# Substitutions in a minibinder against an Lrp/AsnC regulator

The target was a bacterial Lrp/AsnC family transcriptional regulator.

Target sequence: MARSKVGPLFKGSMSMQKGIIHGLVFIQTWGESTELLRILKHNRHVISIFHIMGRHSYLVDVNFDNKDQLEEWIGLMKALKLASGVPTVIAIQSNKVIDVFKQKEDFTLENYTALKGGNHMFMMIDNPHDDEALIAALAKYPEVHTILHVQGEHSFIVEVLTDDYDRYRDMLKGLKRLESVWRIETQEVISVPKYRNHVLDESGKLVKPQQDIRELYVL

Starting binder sequence: SEDYEPSDDELAELERRGLSEEDFQAFLRSAGFVVEDDEDFYLGLLFFETDIKLKTNSEARRKYMN

In silico complex, binder last:
């Protein structure tokens, strides 16, 4: 895709590596379920889990060998009925990552944990035209951590980390003035049970790396 | 990675449900679900039984729809 040429590709881009299908999967549930979360955490195809506020319960970063494997996993998640009988998966919305235009290399679990006092958000952007203008605008904001070009329900999924709500609001106003941007939806992250293949506790501290799982997805 | 070795009680549970350990372990590898303890084992079983149900329904649906 010619869109990967707007900015430099980051080292270790998931969209460019084996693990051929890199997905961002929104999972809507009736409520919180420790069983569901354990199923997600203990899956070697699930790289990160973001607990988000709103209609969806989780945004899950996944990496599968092929499209059929992803589709089978989605089917299993939709059909799963836990022993408690509640909650179950209501809906799943998948977005396939096709290009990565920004991902900060120096971001660590320690730096991420220190920023949890601020705002961690995902912006879902519908941008049918002129991707270069949007990418260029997004790349200028230091609050923008990750810019993912996706195929699915949205055009772009953008990770934002900020401790300055006024700057965030100004960024949104600037982005909304772009003619190519038709819609921006924002979802706030409440917690991160798993980040880049590391399982975390509620305070964001590393519980234990899952070494055997990680080796299947080392880029 | 290495397969989880079920306990004697867990093997008996598979037998009671009429499930093959070989098929269960193959499912876990394919689905990517990692079992590290007893809680995982029973969640894995739930996941496996869900898969069996889906594959039965999918085969019937695929046959009908071409």

All structures and binding outcomes here were computed, and none was checked by experiment.

## The acidic patch and the N-terminus

Round 1 tried D37I on the starting design, the first incumbent, and the predicted interaction with the target suffered greatly. The binder's loop residue D37 had formed a salt bridge with target R38, whereas the variant could not be placed reliably. Isoleucine has no charge to offer an arginine, which probably mattered.

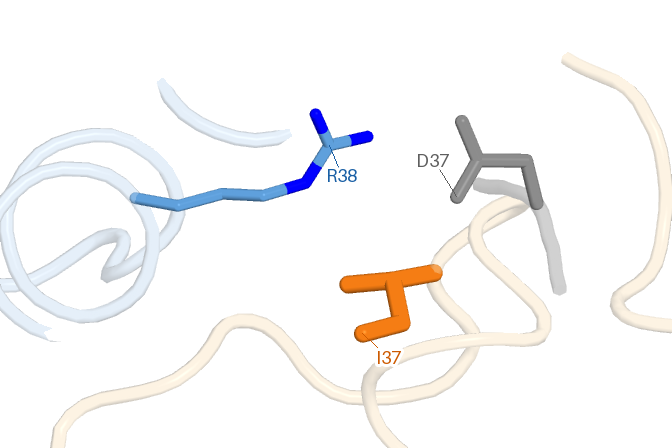
D37I overlaid on the incumbent's pose near target R38, with the old side chain gray, the new one orange and the target blue. Here and below, any dashes link polar atoms that lie close in one sampled model; some don't hold up in repeat predictions, and the text doesn't count them.

In round 2, once S1A was in the sequence, predicted affinity was essentially unchanged. The binder's terminal serine had only grazed target D212, and alanine found no lasting partner, so little seemed to depend on this position. The incumbent stayed.

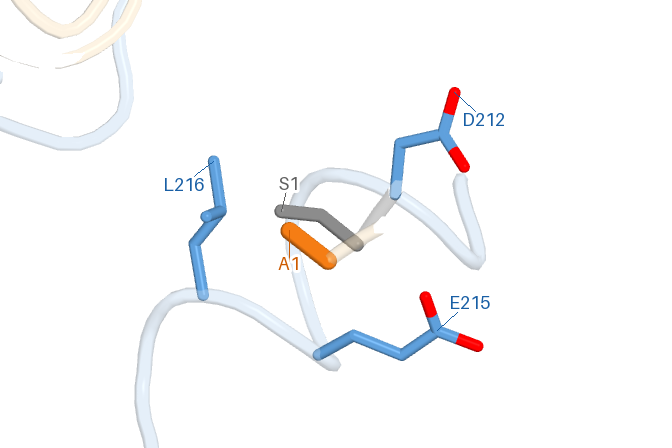
S1A with target D212, E215 and L216.

Introduced into the incumbent in round 3, E39V/L54K sharply loosened predicted binding. In binder helix 3, E39 had lain against target R38 and formed a salt bridge with it, while L54 had rested on target L76 and A79. The variant had no dependable pose. Removing a charge pair or putting lysine on a nonpolar patch could each have been responsible.

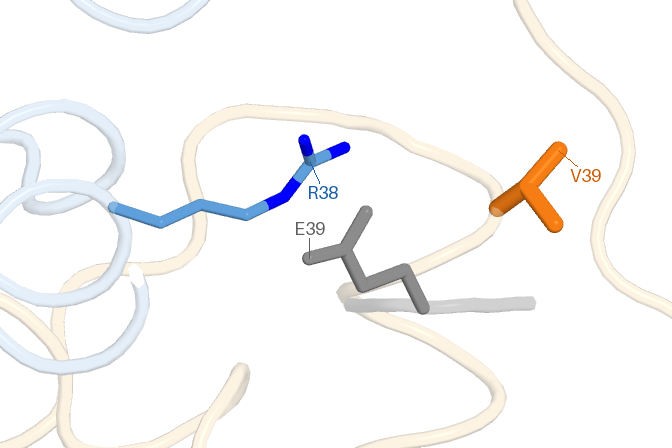
E39V overlaid on the incumbent's pose beside target R38.

## Helix 3 and the loop before it

For the D51Y variant of round 4, computed affinity stayed about level with the incumbent's. In helix 3, D51 had touched target L76; tyrosine kept that contact and also reached target E72. The position accommodated a ring, but the added contact brought no evident benefit, and the substitution was not kept.

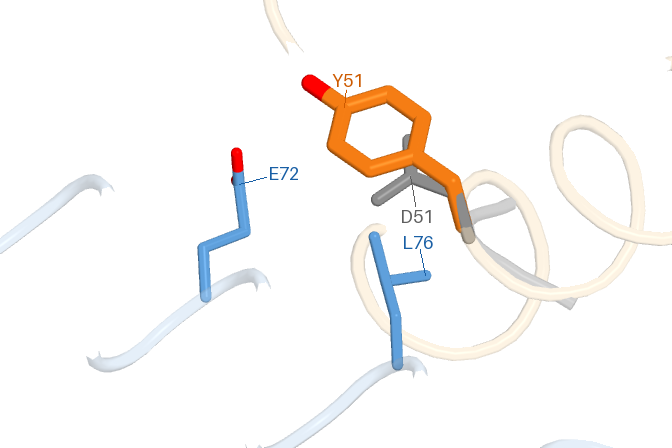
D51Y with target E72 and L76.

Next to the incumbent, round 5's G32H variant was predicted to bind far worse. G32, just after binder helix 2, had made a backbone-to-backbone hydrogen bond with target R44; with histidine, no convincing complex emerged. Glycine allows close approaches and backbone angles that other residues resist, and this loop may have needed either.

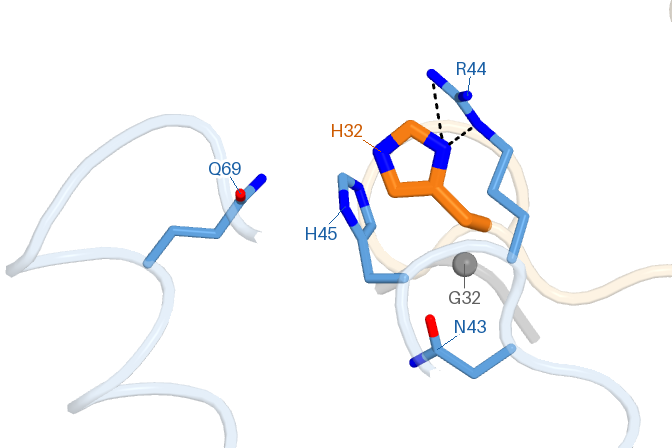
G32H with target N43, R44, H45 and Q69.

In the E2R/L54Y variant of round 6, the binder's modelled hold was weaker. Near the binder's N-terminus, arginine brushed target Q211, where glutamate had lacked a regular partner. Tyrosine at 54 lay against target G75 in place of L76 and A79, and binder L46 lost touch with target L80. The disturbed helix 3 packing looked the likelier cause, though this round could not separate the substitutions.

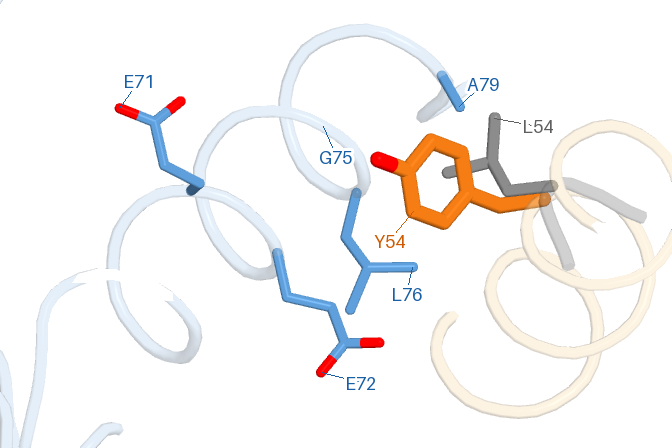
L54Y with target E71, E72, G75, L76 and A79.

Round 7 tried L54Y alone, and the predicted interaction suffered, so E2R was not needed for a loss. Leucine had sat against target L76 and A79, but tyrosine only skimmed L76. Its long, flat ring apparently fitted this patch less well than a compact aliphatic side chain.

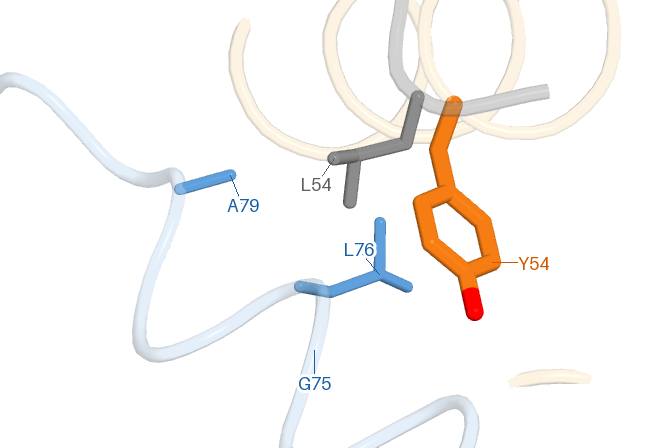
L54Y with target G75, L76 and A79.

Once G32W/F33Q was in the sequence in round 8, expected affinity was much lower. Binder G32 had bonded to the backbone of target R44, and its neighbour F33 had nestled against target I39 and H42. The variant's placement was uncertain. Bulk at 32 was already suspect from round 5, so the cost of trading the ring at 33 for a polar amide remained unknown.

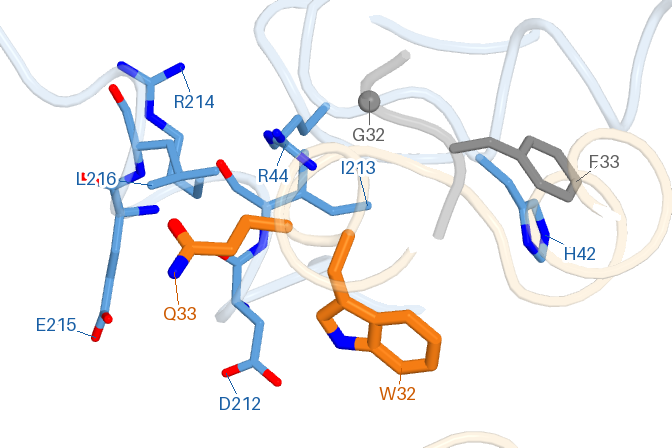
G32W/F33Q overlaid on the incumbent's pose, with target H42, R44 and D212 through L216.

Built into the incumbent in round 9, D37Y greatly loosened modelled binding. No reliable pose remained to show a replacement for the salt bridge to target R38. Since an aliphatic and an aromatic residue had now fared alike, the missing carboxylate was the simplest explanation.

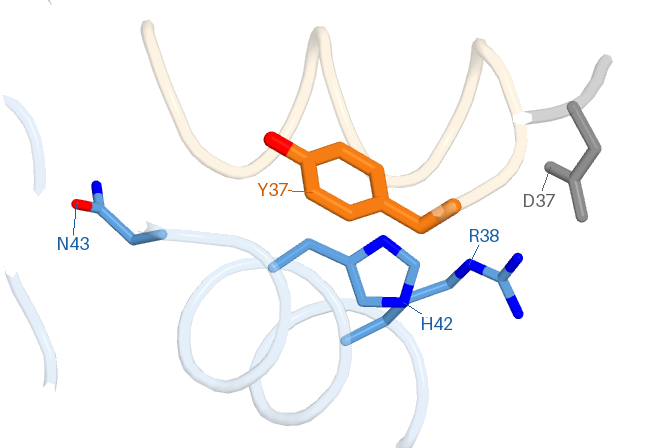
D37Y overlaid on the incumbent's pose, with target R38, H42 and N43.

For round 10's V34I/E49M variant, predicted affinity fell steeply. The binder's loop residue V34 had hydrogen-bonded through its backbone to target H42, while E49 in helix 3 had no persistent target contact. The variant could not be positioned with confidence. The old contacts did not explain this, since isoleucine retains the same backbone groups, and neither substitution was tried alone.

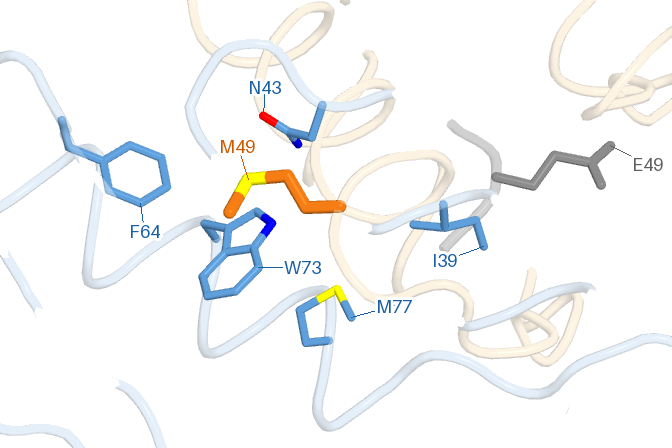
E49M overlaid on the incumbent's pose, with target I39, N43, F64, W73 and M77.

Compared with the incumbent, the G32E variant of round 11 was computed to bind much worse. Where glycine had paired with the backbone of target R44, glutamate gave no trustworthy arrangement, although its charge might seem to suit an arginine. Together with histidine and tryptophan, it suggested that the loop needed glycine's small size or flexibility.

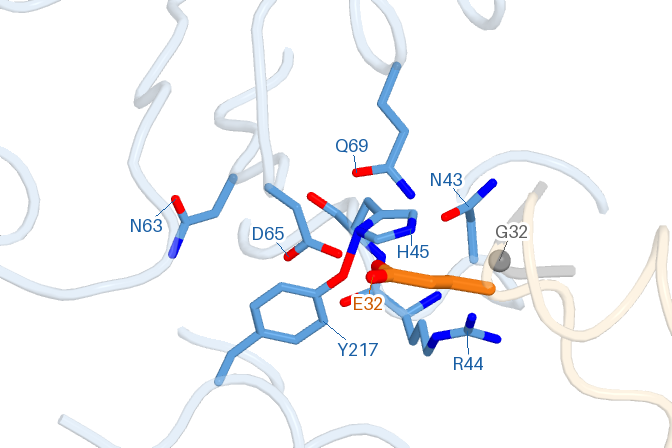
G32E with target residues including N43, R44, H45 and Q69.

In round 12's S30E/F33S variant, the binder's predicted hold was far weaker. S30 in helix 2 had made a backbone hydrogen bond to target Q69, and binder F33 had covered target I39 and H42; the variant's binding mode was unresolved. Both variants lacking F33 had fared badly, consistent with a need for its hydrophobic ring, but each carried another substitution.

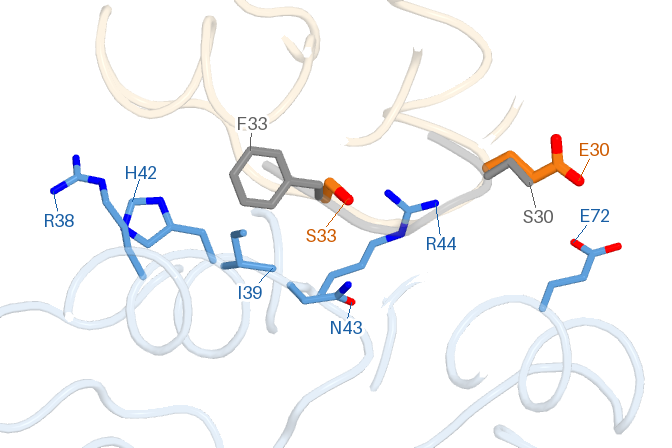
S30E/F33S overlaid on the incumbent's pose, with target residues including I39, H42 and E72.

## The target-facing side of helix 3

Round 13 tried L54I, and the predicted interaction was largely unaffected. Isoleucine met target L76 and A79 just as leucine had. Set beside the tyrosine result, this suggested that a medium-sized aliphatic group suited the site, whatever its branching. The incumbent kept leucine.

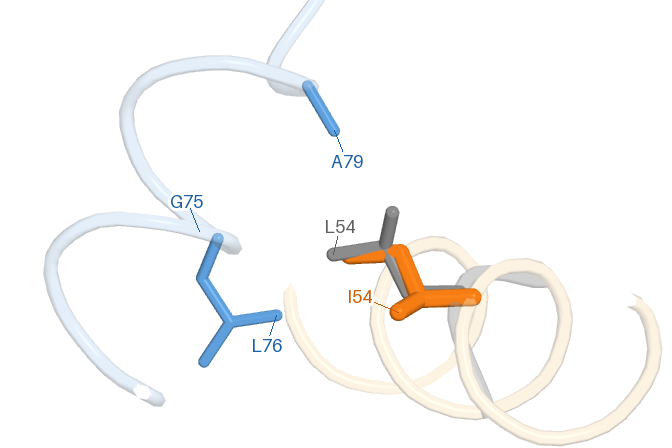
L54I with target G75, L76 and A79.

With D40Y in the sequence in round 14, computed affinity was lower. Binder D40 had formed a salt bridge with target R38 and had both touched and hydrogen-bonded to target H42. Tyrosine contacted both and kept the hydrogen bond, but not the salt bridge. Elsewhere, binder D37 lost its own bridge to R38, binder V34 exchanged a hydrogen bond to H42 for packing, and binder S30 gained a backbone hydrogen bond to target H45. The bulky ring plausibly unsettled the charge pairing around R38.

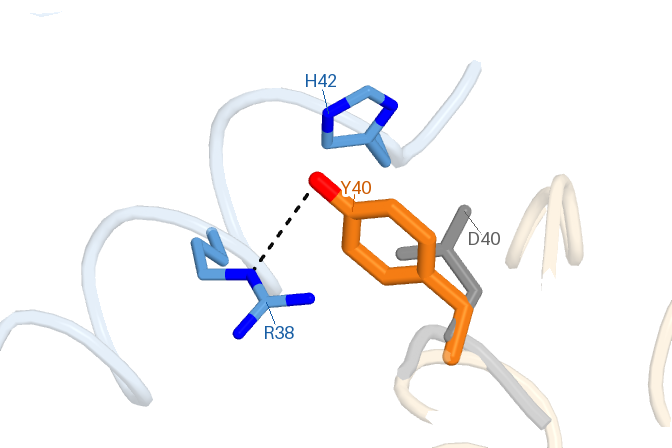
D40Y with target R38 and H42.

Engineered into the incumbent in round 15, D40T/K53E tightened predicted binding, and this variant replaced the starting design as incumbent. Threonine still leaned on target H42, but gave up aspartate's hydrogen bond to it and the salt bridge to target R38. Binder position 53 had no consistent target contact before or after. Y64 in binder helix 4 newly met target K78 and A79, while binder V34 lost a hydrogen bond to H42.

The salt bridge from position 40 was therefore dispensable in this setting. Unlike D40Y, this variant preserved the bridge from binder D37, perhaps because threonine is small. The charge reversal at 53 could also have acted indirectly, so neither substitution could be credited alone.

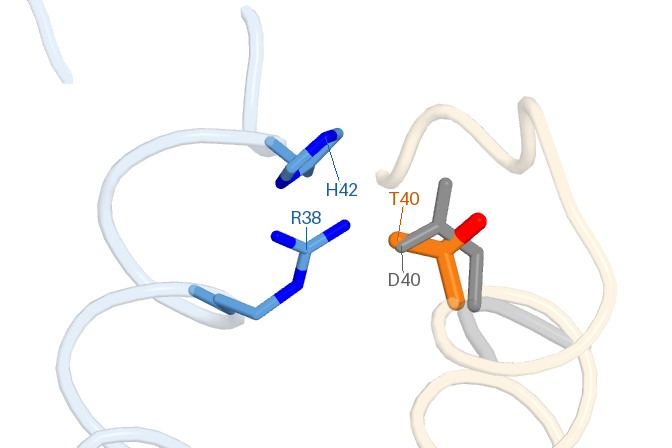
D40T with target R38 and H42.

For the F47M variant of round 16, predicted affinity rose relative to the new incumbent, and the substitution was carried forward. In the middle of helix 3, phenylalanine had pressed against target I39, L76, M77 and L80. Methionine retained only I39 and L76, and binder D51 and L54 also lost contact with target L76. These losses did not explain the gain, though a flexible side chain may have settled into the hydrophobic surface with less strain than a rigid ring.

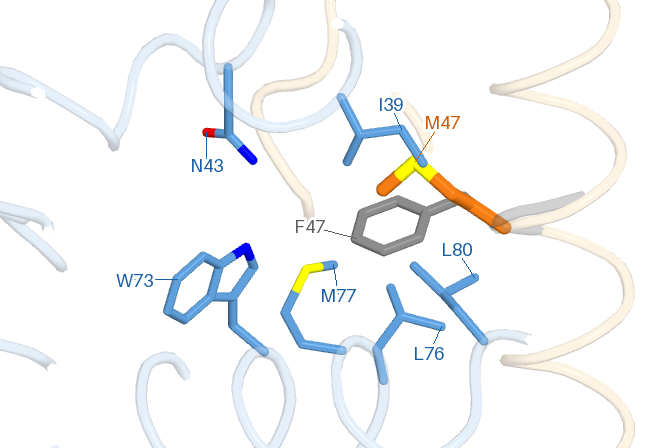
F47M with target I39, N43, W73, L76, M77 and L80.

## The interface as a whole

The best design overall carried D40T/F47M/K53E. It was predicted to bind far better than the start, and its interface was modelled with confidence.

Final binder sequence: SEDYEPSDDELAELERRGLSEEDFQAFLRSAGFVVEDDETFYLGLLMFETDIELKTNSEARRKYMN

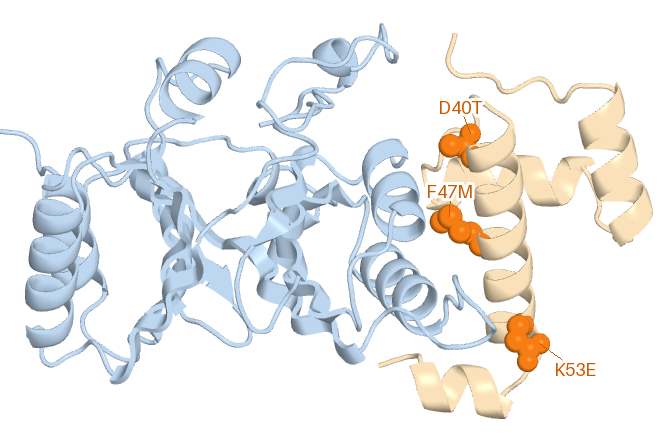
The final complex, with the target pale blue, the binder pale orange and the side chains of D40T/F47M/K53E as orange spheres.

The predictions favored a binder loop lying close along target H42 to R44, with glycine at 32, backbone hydrogen bonds from 31, 32 and 34, and probably an aromatic ring at 33. Opposite target R38, they favored an acidic residue at binder position 37 and, less certainly, at 39. At 40, a compact side chain against target H42 did better than tyrosine, with threonine tested only alongside K53E.

Along helix 3, binder L43, L46, M47, T50 and L54 covered the nonpolar surface formed by target I39, L76, A79, L80 and L82, with binder F27, Y64 and M65 extending the packing. Here the predictions preferred methionine to phenylalanine at 47, and leucine or isoleucine at 54. They argued against replacing the glycine at 32, removing the charge at 37, or putting a bulky ring at 40 or 54.